# Editing a minibinder against a short chain dehydrogenase

## The starting design

The target was a short chain dehydrogenase from leotiomyceta, possibly one domain of the full protein, and the binder was a 72-residue minibinder. All structures and changes in binding described here were computed, with nothing measured in the lab.

Target sequence: MASTADTTNASNDLSMTAPPLVPTIHKTSYPSLAPTRPELNQSGKTVLITGGSAGIGFAIARAYAAASASKIILTGRRSDVLQQATSKLTGEFPNSTIIPRLCDVANTEDSLKLWSDLNDDGILVDVLVLNAAKFGHYQQPLLEADLDFAWSLYETNVKSLLNFCQQLHKQQKVDGERKAIVYVSTVAIHSPAIAATLPVYSLSKMSGHLLIQSIAENVDRQKLQIVTFHPGQILSDAARAAGLDESSAPFDDAENLPGHWAVWASTPQAGFLHGRFAWAAWDVDELSSGDVRKRIDEHDDFLTLKLIGL

Starting binder sequence: MKKYLFILYILNLDTGELTIFIFRAKDDRKKEALLLAAFIANNVVSDDDDDYEFELKMYEIDDDDDDDVFDF

Backbone model:
């Protein structure tokens, strides 16, 4: 059983949908995020996407290909899934070079081999998309949770993030080029109701989020831009198997919105969000202007994970 | 306002492992609970390539009877 008493919030409200920070909330992609826009073009760029062979990671890979990225490196744990993803993207975008790499990001030997092979081949990454995550199947109260299971989530959700950021940083010392990190986070980092339901997963994701936020505080955003986002809630085959359909809840578009957002987040247009967390559902033009933009610019801790009350 | 108890059963068909997630929501948050169920299902299948069977059940409950689950 994974329940505890809900005493932390007067409303006890679960929210899985975007808070209305801006007037326009999107479920699907829109012209400002179109990856074919000149401002979003990725020609000449090498993109590395962890967990890029399926789900949100694949949607992000497709968006970078649509933005004319020159090389797209997909990591994943299964050779056949990687090959299928590679074949699909190569067929749709023959001018992008799709590079599948078998890598469990939690495995240090796999990660070292991945980066060593890239360095030996002279492949320098410009954009790192940190998407791979582990959910785990056992969500017990933390005091009853299996210690080894709980720590195993940290290998993927925390340690791998630092490892990959460090490897990107080492390459930046070599080529001196502007780089970007896009971190795929989750609604679970700011929802007490979700954290109470999924405590082991949520703790690991909150920890990874703070890691990325802390890295962003210590870098020059003109050299290394770091933007973090929640991609939304999709109607997957798994959700359909559970009996859900389009009428059940306000699902988000999995095919375009999160991937297009990730491309935009890696460009200088999103530099004002460096070190911040956003929802893919928030209109990027409305984030960039008016009272919301002013709050972002004037408050270093707006849209960051912090202790409330101080 | 009415409350509902949601139980999501997830059977791993390759291992036989059954995982159960329990949560609740007031009537005006039923769609949020369904999004949470989808979130859980999506994340479970993303961890591996095993086959899963899912069942989501919803039961109406009294506000004062729910000792062992979170409100949403």

The binder's first helix formed most of the interface. Near one end, its Leu35, Ala38 and Phe39 lay against a largely nonpolar target surface that included Met16, Tyr201 and Phe251, while its Glu32 hydrogen-bonded to target Met16 and Thr17. Farther along, binder Asn42 hydrogen-bonded to target Ile234 and Ser236, and binder Ile40, Asn43 and Val44 gathered around target Phe135. The binder's strands and loops added contacts at the edges.

Each variant was compared with the parent, meaning the best design up to that point.

## Asn43 to Val

Changing Asn43 to Val in the helix gave a variant that ranked lower, and the edit was dropped. Both side chains rested on target Phe135, but binder Ile40 lost its contact with that ring, and binder Phe21 traded target Gln139 for Thr197. Valine branches close to the backbone and suits helices poorly, so it may have unsettled the neighboring packing.

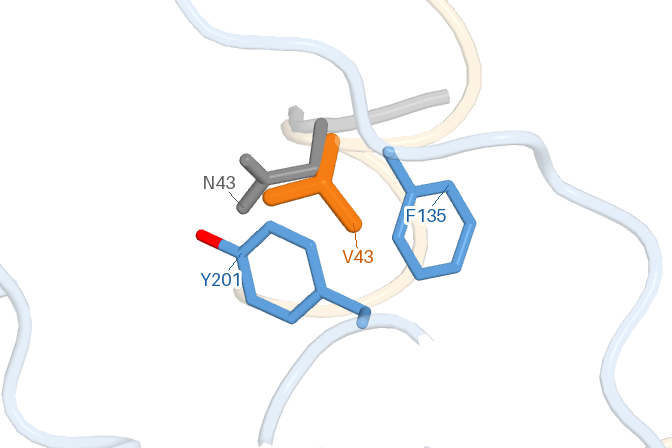
Asn43 to Val beside target Phe135 and Tyr201, with the old side chain in gray, the new one in orange and target residues in blue. In every panel, a dashed line is a polar contact in that particular model; the text goes by what most predictions agree on, which may be fewer bonds.

## Leu34 to Gly and Phe70 to Arg

The variant combining Leu34 to Gly with Phe70 to Arg was predicted to bind more weakly and was set aside. In the helix, Leu34 had packed against target Leu244 and Ser248, whereas glycine only grazed the surface. In the binder's terminal loop, Phe70 had touched target Ala196, and arginine found no lasting partner. Either loss could have mattered, as could the flexibility glycine brings to a helix.

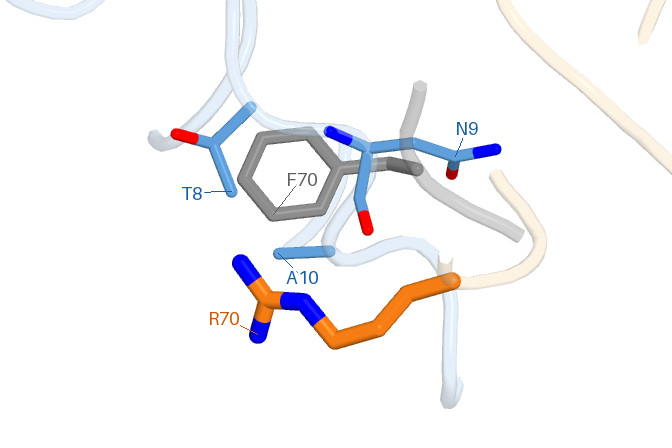
Phe70 to Arg near target Thr8, Asn9 and Ala10, with the old binder superimposed on the new pose.

## Ala41 to Ile

Ala41 to Ile scored above the parent and was carried forward. From its place in the helix, alanine had reached only target Ala238, while isoleucine also reached Ala239. Small target side chains leave room for a larger nonpolar partner, and filling that room probably outweighed binder Phe54's loss of contact with target Ala241 and Ala242.

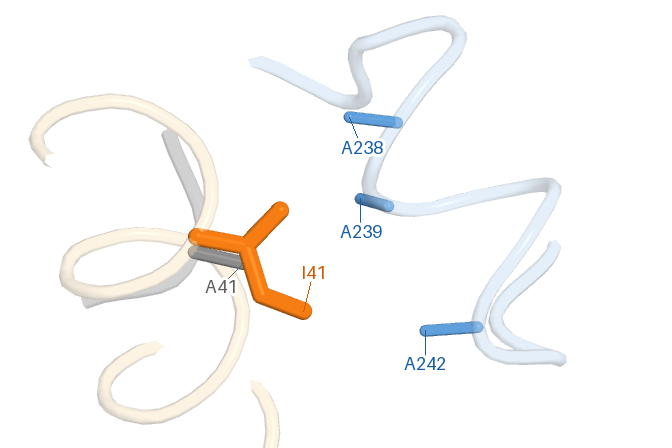
Ala41 to Ile facing target Ala238, Ala239 and Ala242.

## Arg24 to Thr

With Arg24 changed to Thr in the second strand, the design ranked level with the parent, which was retained. Arginine had only brushed target Thr8, Ala10 and Ser11, and threonine made no consistent contact. There was apparently little interaction here to lose.

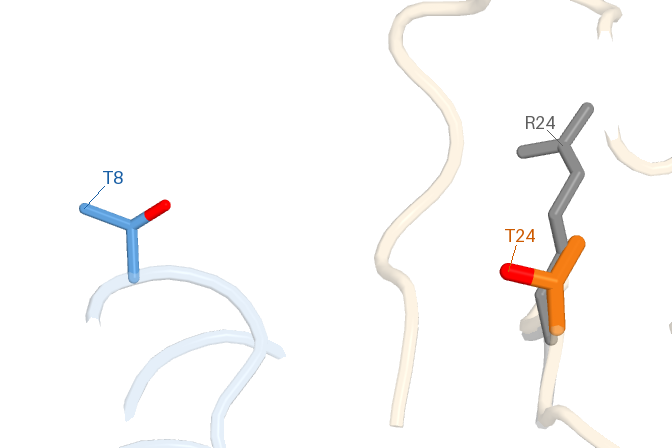
Arg24 to Thr near target Thr8.

## Phe39 to Leu

Phe39 to Leu left predicted binding about the same and was not adopted. In mid-helix, the phenylalanine had touched target Met16, Leu198, Tyr201 and Gln233. The smaller leucine kept only Met16, while binder Phe21 gained a contact with target Phe135. That gain may have compensated, but the contacts do not clearly explain why the loss cost so little.

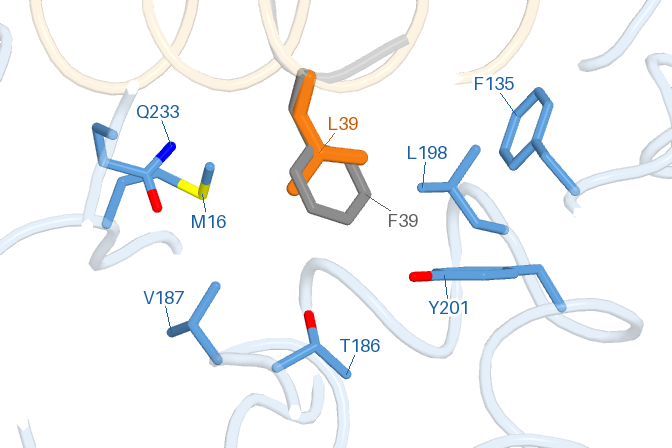
Phe39 to Leu among target Met16, Phe135, Thr186, Val187, Leu198, Tyr201 and Gln233.

## Lys31 to Phe

The calculation showed no real preference when Lys31 was changed to Phe, so lysine stayed. Both residues, early in the helix, lay against target Ala249 and Pro250. The carbon chain of lysine can itself provide nonpolar contact, which may be why a ring added nothing.

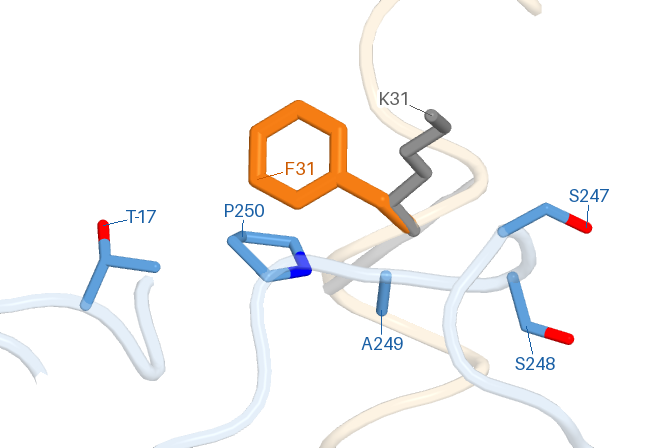
Lys31 to Phe beside target Thr17, Ser247, Ser248, Ala249 and Pro250.

## Leu36 to Pro

Leu36 to Pro scored far below the parent and was discarded. Leucine had packed against target Leu14, Met16 and Thr197, and proline kept only Leu14 and Met16. Nearby, binder Lys31 lost target Ala249 and Pro250, though binder Arg29 gained a salt bridge to target Asp13. Proline lacks the backbone NH needed for helical hydrogen bonding, so distortion of the main binding helix is a likely cause.

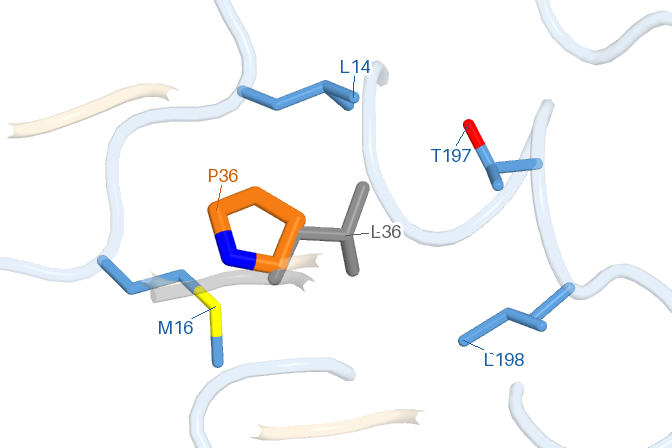
Leu36 to Pro with target Leu14, Met16, Thr197 and Leu198.

## Leu36 to Ala and Ala38 to Phe

Together, Leu36 to Ala and Ala38 to Phe were strongly disfavored by the calculation, and neither was kept. Alanine at 36 gave up leucine's packing and scarcely reached target Met16 and Ile194. At 38, where alanine had met only target Phe251, the new ring also pressed against Gln233, Ile234, Leu235, Ala239 and Leu244.

Meanwhile, binder Leu35 lost target Phe251, and binder Lys31 lost target Ala249 and Pro250. The ring may have wedged the helix out of place, or the shortened residue at 36 may have been to blame. A residue can gain contacts while the design as a whole loses ground.

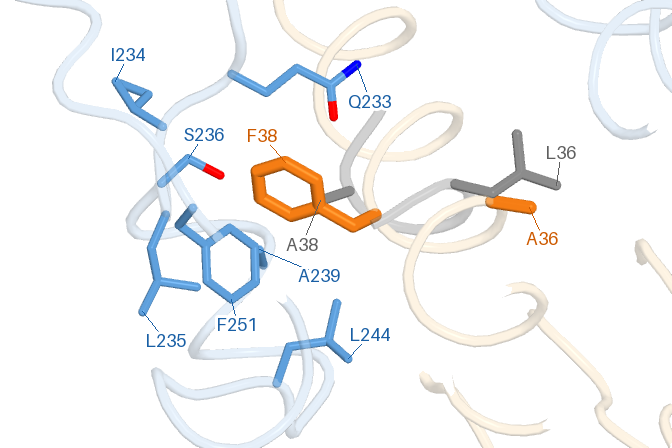
Ala38 to Phe and Leu36 to Ala, shown with target Gln233, Ile234, Leu235, Ser236, Ala239, Leu244 and Phe251.

## Leu35 to Phe and Phe70 to Tyr

Pairing Leu35 to Phe with Phe70 to Tyr produced a score similar to the parent's, so the parent stood. Phenylalanine at 35 kept leucine's target partners, including Met16 and Phe251, and added Thr17 and a hydrogen bond from its backbone to Gln233. However, binder Lys31 and Glu32 each lost some packing, possibly cancelling the gain. Loop position 70 had little target contact with either ring.

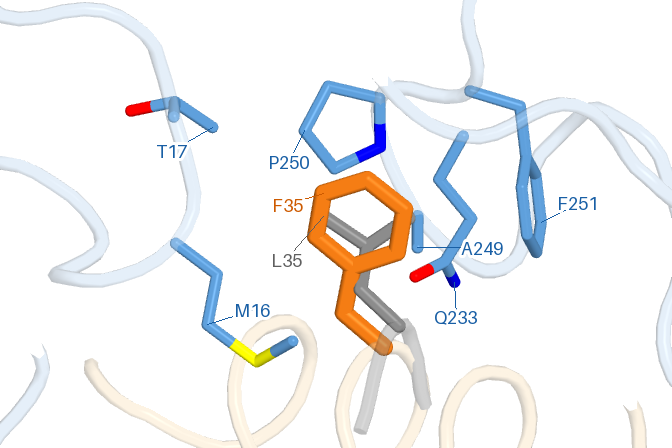
Leu35 to Phe among target Met16, Thr17, Gln233, Ala249, Pro250 and Phe251.

## Lys26 to Arg and Glu32 to Arg

The edits Lys26 to Arg and Glu32 to Arg ranked lower as a pair and were dropped. Position 26, in the second strand, went from grazing target Asn12 to having no stable contact. In the helix, Glu32 had packed along target Leu14 to Met16 and hydrogen-bonded to the Met16 backbone and to Thr17. Arginine replaced all this with a salt bridge to target Asp13. Its side chain cannot accept hydrogen bonds as glutamate's does, making this the likelier cause, although it was not tested alone.

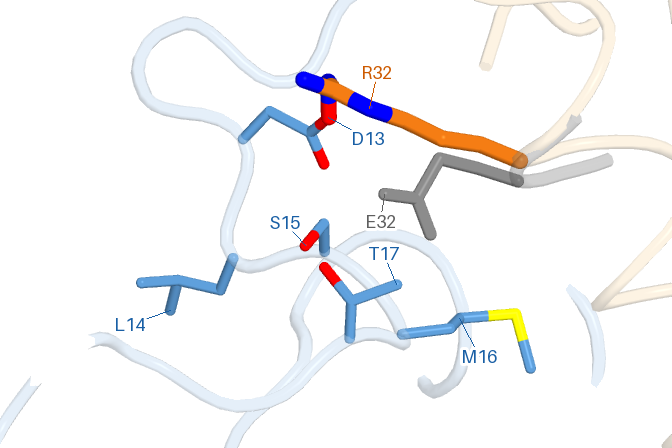
Glu32 to Arg beside target Asp13, Leu14, Ser15, Met16 and Thr17.

## Leu36 to Tyr

Leu36 to Tyr was predicted to bind more tightly, and this variant became the parent. Tyrosine left leucine's partners Leu14 and Met16 on the target, packed instead against Ala193 and Ile194, and hydrogen-bonded to Thr197. A long ring tipped with a hydroxyl plausibly suits this patch, where nonpolar side chains adjoin a polar one. Binder Asn42 also gained packing on target Ile234, while binder Glu32 and Ile40 lost some of theirs.

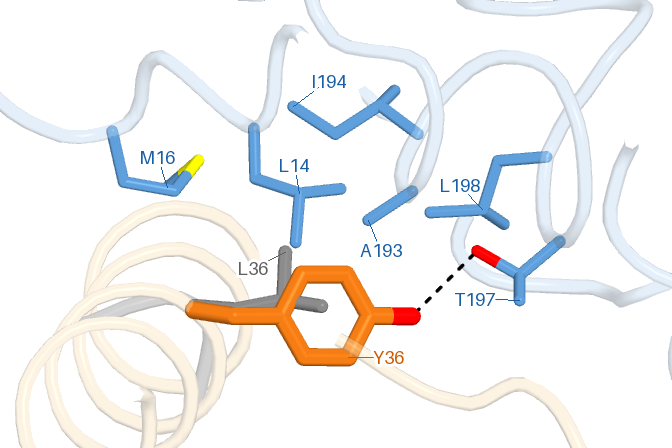
Leu36 to Tyr with target Leu14, Met16, Ala193, Ile194, Thr197 and Leu198.

## Phe39 to Tyr

Changing Phe39 to Tyr made little difference to the ranking, and phenylalanine was retained. Tyrosine added hydrogen bonds to target Thr186 and Tyr201 and touched Gln233, but lost Phe135 and Ile194. Burying a hydroxyl means stripping away its water, so the new bonds may only have repaid that cost and the lost packing.

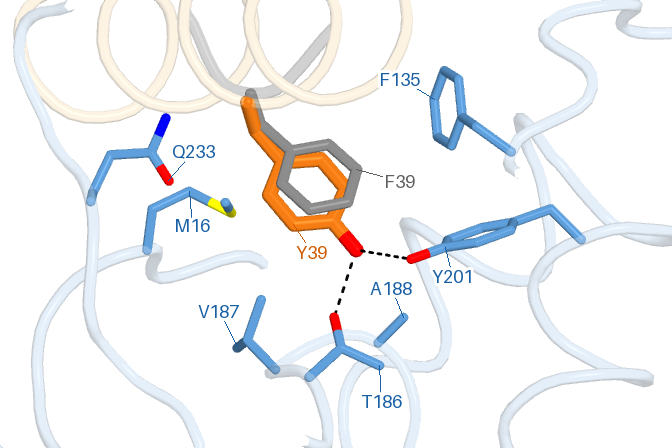
Phe39 to Tyr among target Met16, Phe135, Thr186, Val187, Ala188, Tyr201 and Gln233.

## Leu34 to Asn and Asp47 to Ser

The calculation favored Leu34 to Asn combined with Asp47 to Ser, and both passed into the new parent. Asparagine preserved leucine's packing on target Leu244 and Ser248 and added a hydrogen bond to the Ser248 backbone. At the helix's far end, serine kept aspartate's contacts with target Arg77, Lys134 and Phe135, but lost the hydrogen bond to Gly136.

Elsewhere, binder Asp49 gained a salt bridge to target Arg77, and binder Leu56 formed a backbone hydrogen bond with target Ala242. These new polar links may explain the gain, but neither edit can be credited alone.

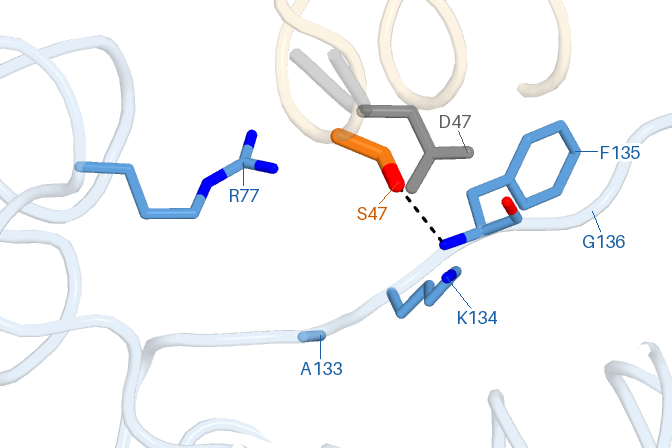
Asp47 to Ser beside target Arg77, Ala133, Lys134, Phe135 and Gly136.

## Lys31 to Glu and Asp48 to Thr

Lys31 to Glu together with Asp48 to Thr scored on a par with the parent, which stayed in place. Glutamate lay against target Ala249 and Pro250 as lysine had, suggesting that charge mattered little there. In the loop after the helix, both versions of residue 48 only skimmed target Arg77.

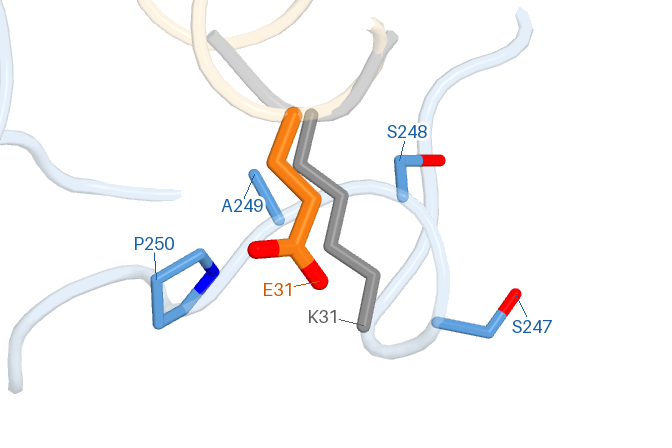
Lys31 to Glu near target Ser247, Ser248, Ala249 and Pro250.

## The final design

The best design carried Leu34 to Asn, Leu36 to Tyr, Ala41 to Ile and Asp47 to Ser, all in the first helix. It ranked far higher than the starting design, and its interface was predicted with confidence.

Final binder sequence: MKKYLFILYILNLDTGELTIFIFRAKDDRKKEANLYAAFIINNVVSSDDDDYEFELKMYEIDDDDDDDVFDF

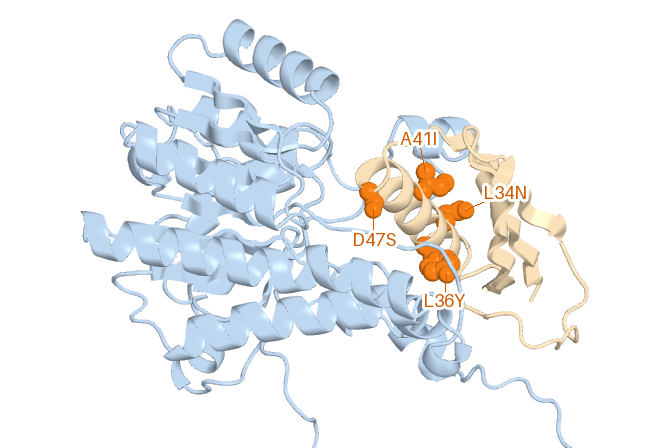
The whole final complex, with the target in pale blue, the binder in pale orange and side chains that differ from the start as orange spheres.

## What this target wants from a binder

The predictions favor an intact helix with a largely nonpolar center. Binder positions 35 and 39 cover the surface around target Met16, with leucine or phenylalanine tolerated at both and tyrosine also at 39. Positions 40, 43 and 44 surround target Phe135. The clearest individual preferences are isoleucine at 41, against target Ala238 and Ala239, and tyrosine at 36, reaching target Ile194 and Thr197.

Polar side chains secure this core in the models. Binder Glu32 bonds to the target backbone at Met16, Asn42 to target Ile234 and Ser236, and Asp49 to target Arg77. Asn34 and Ser47 are favored as a pair, while positions 24, 31 and 48 appear permissive.

The predictions argue against proline at 36 and valine at 43. They also disfavor, as pairs, alanine at 36 with phenylalanine at 38, glycine at 34 with arginine at 70, and arginines at 26 and 32. Overall, they favor side chains that add packing or hydrogen bonds while leaving the helix seated along its length.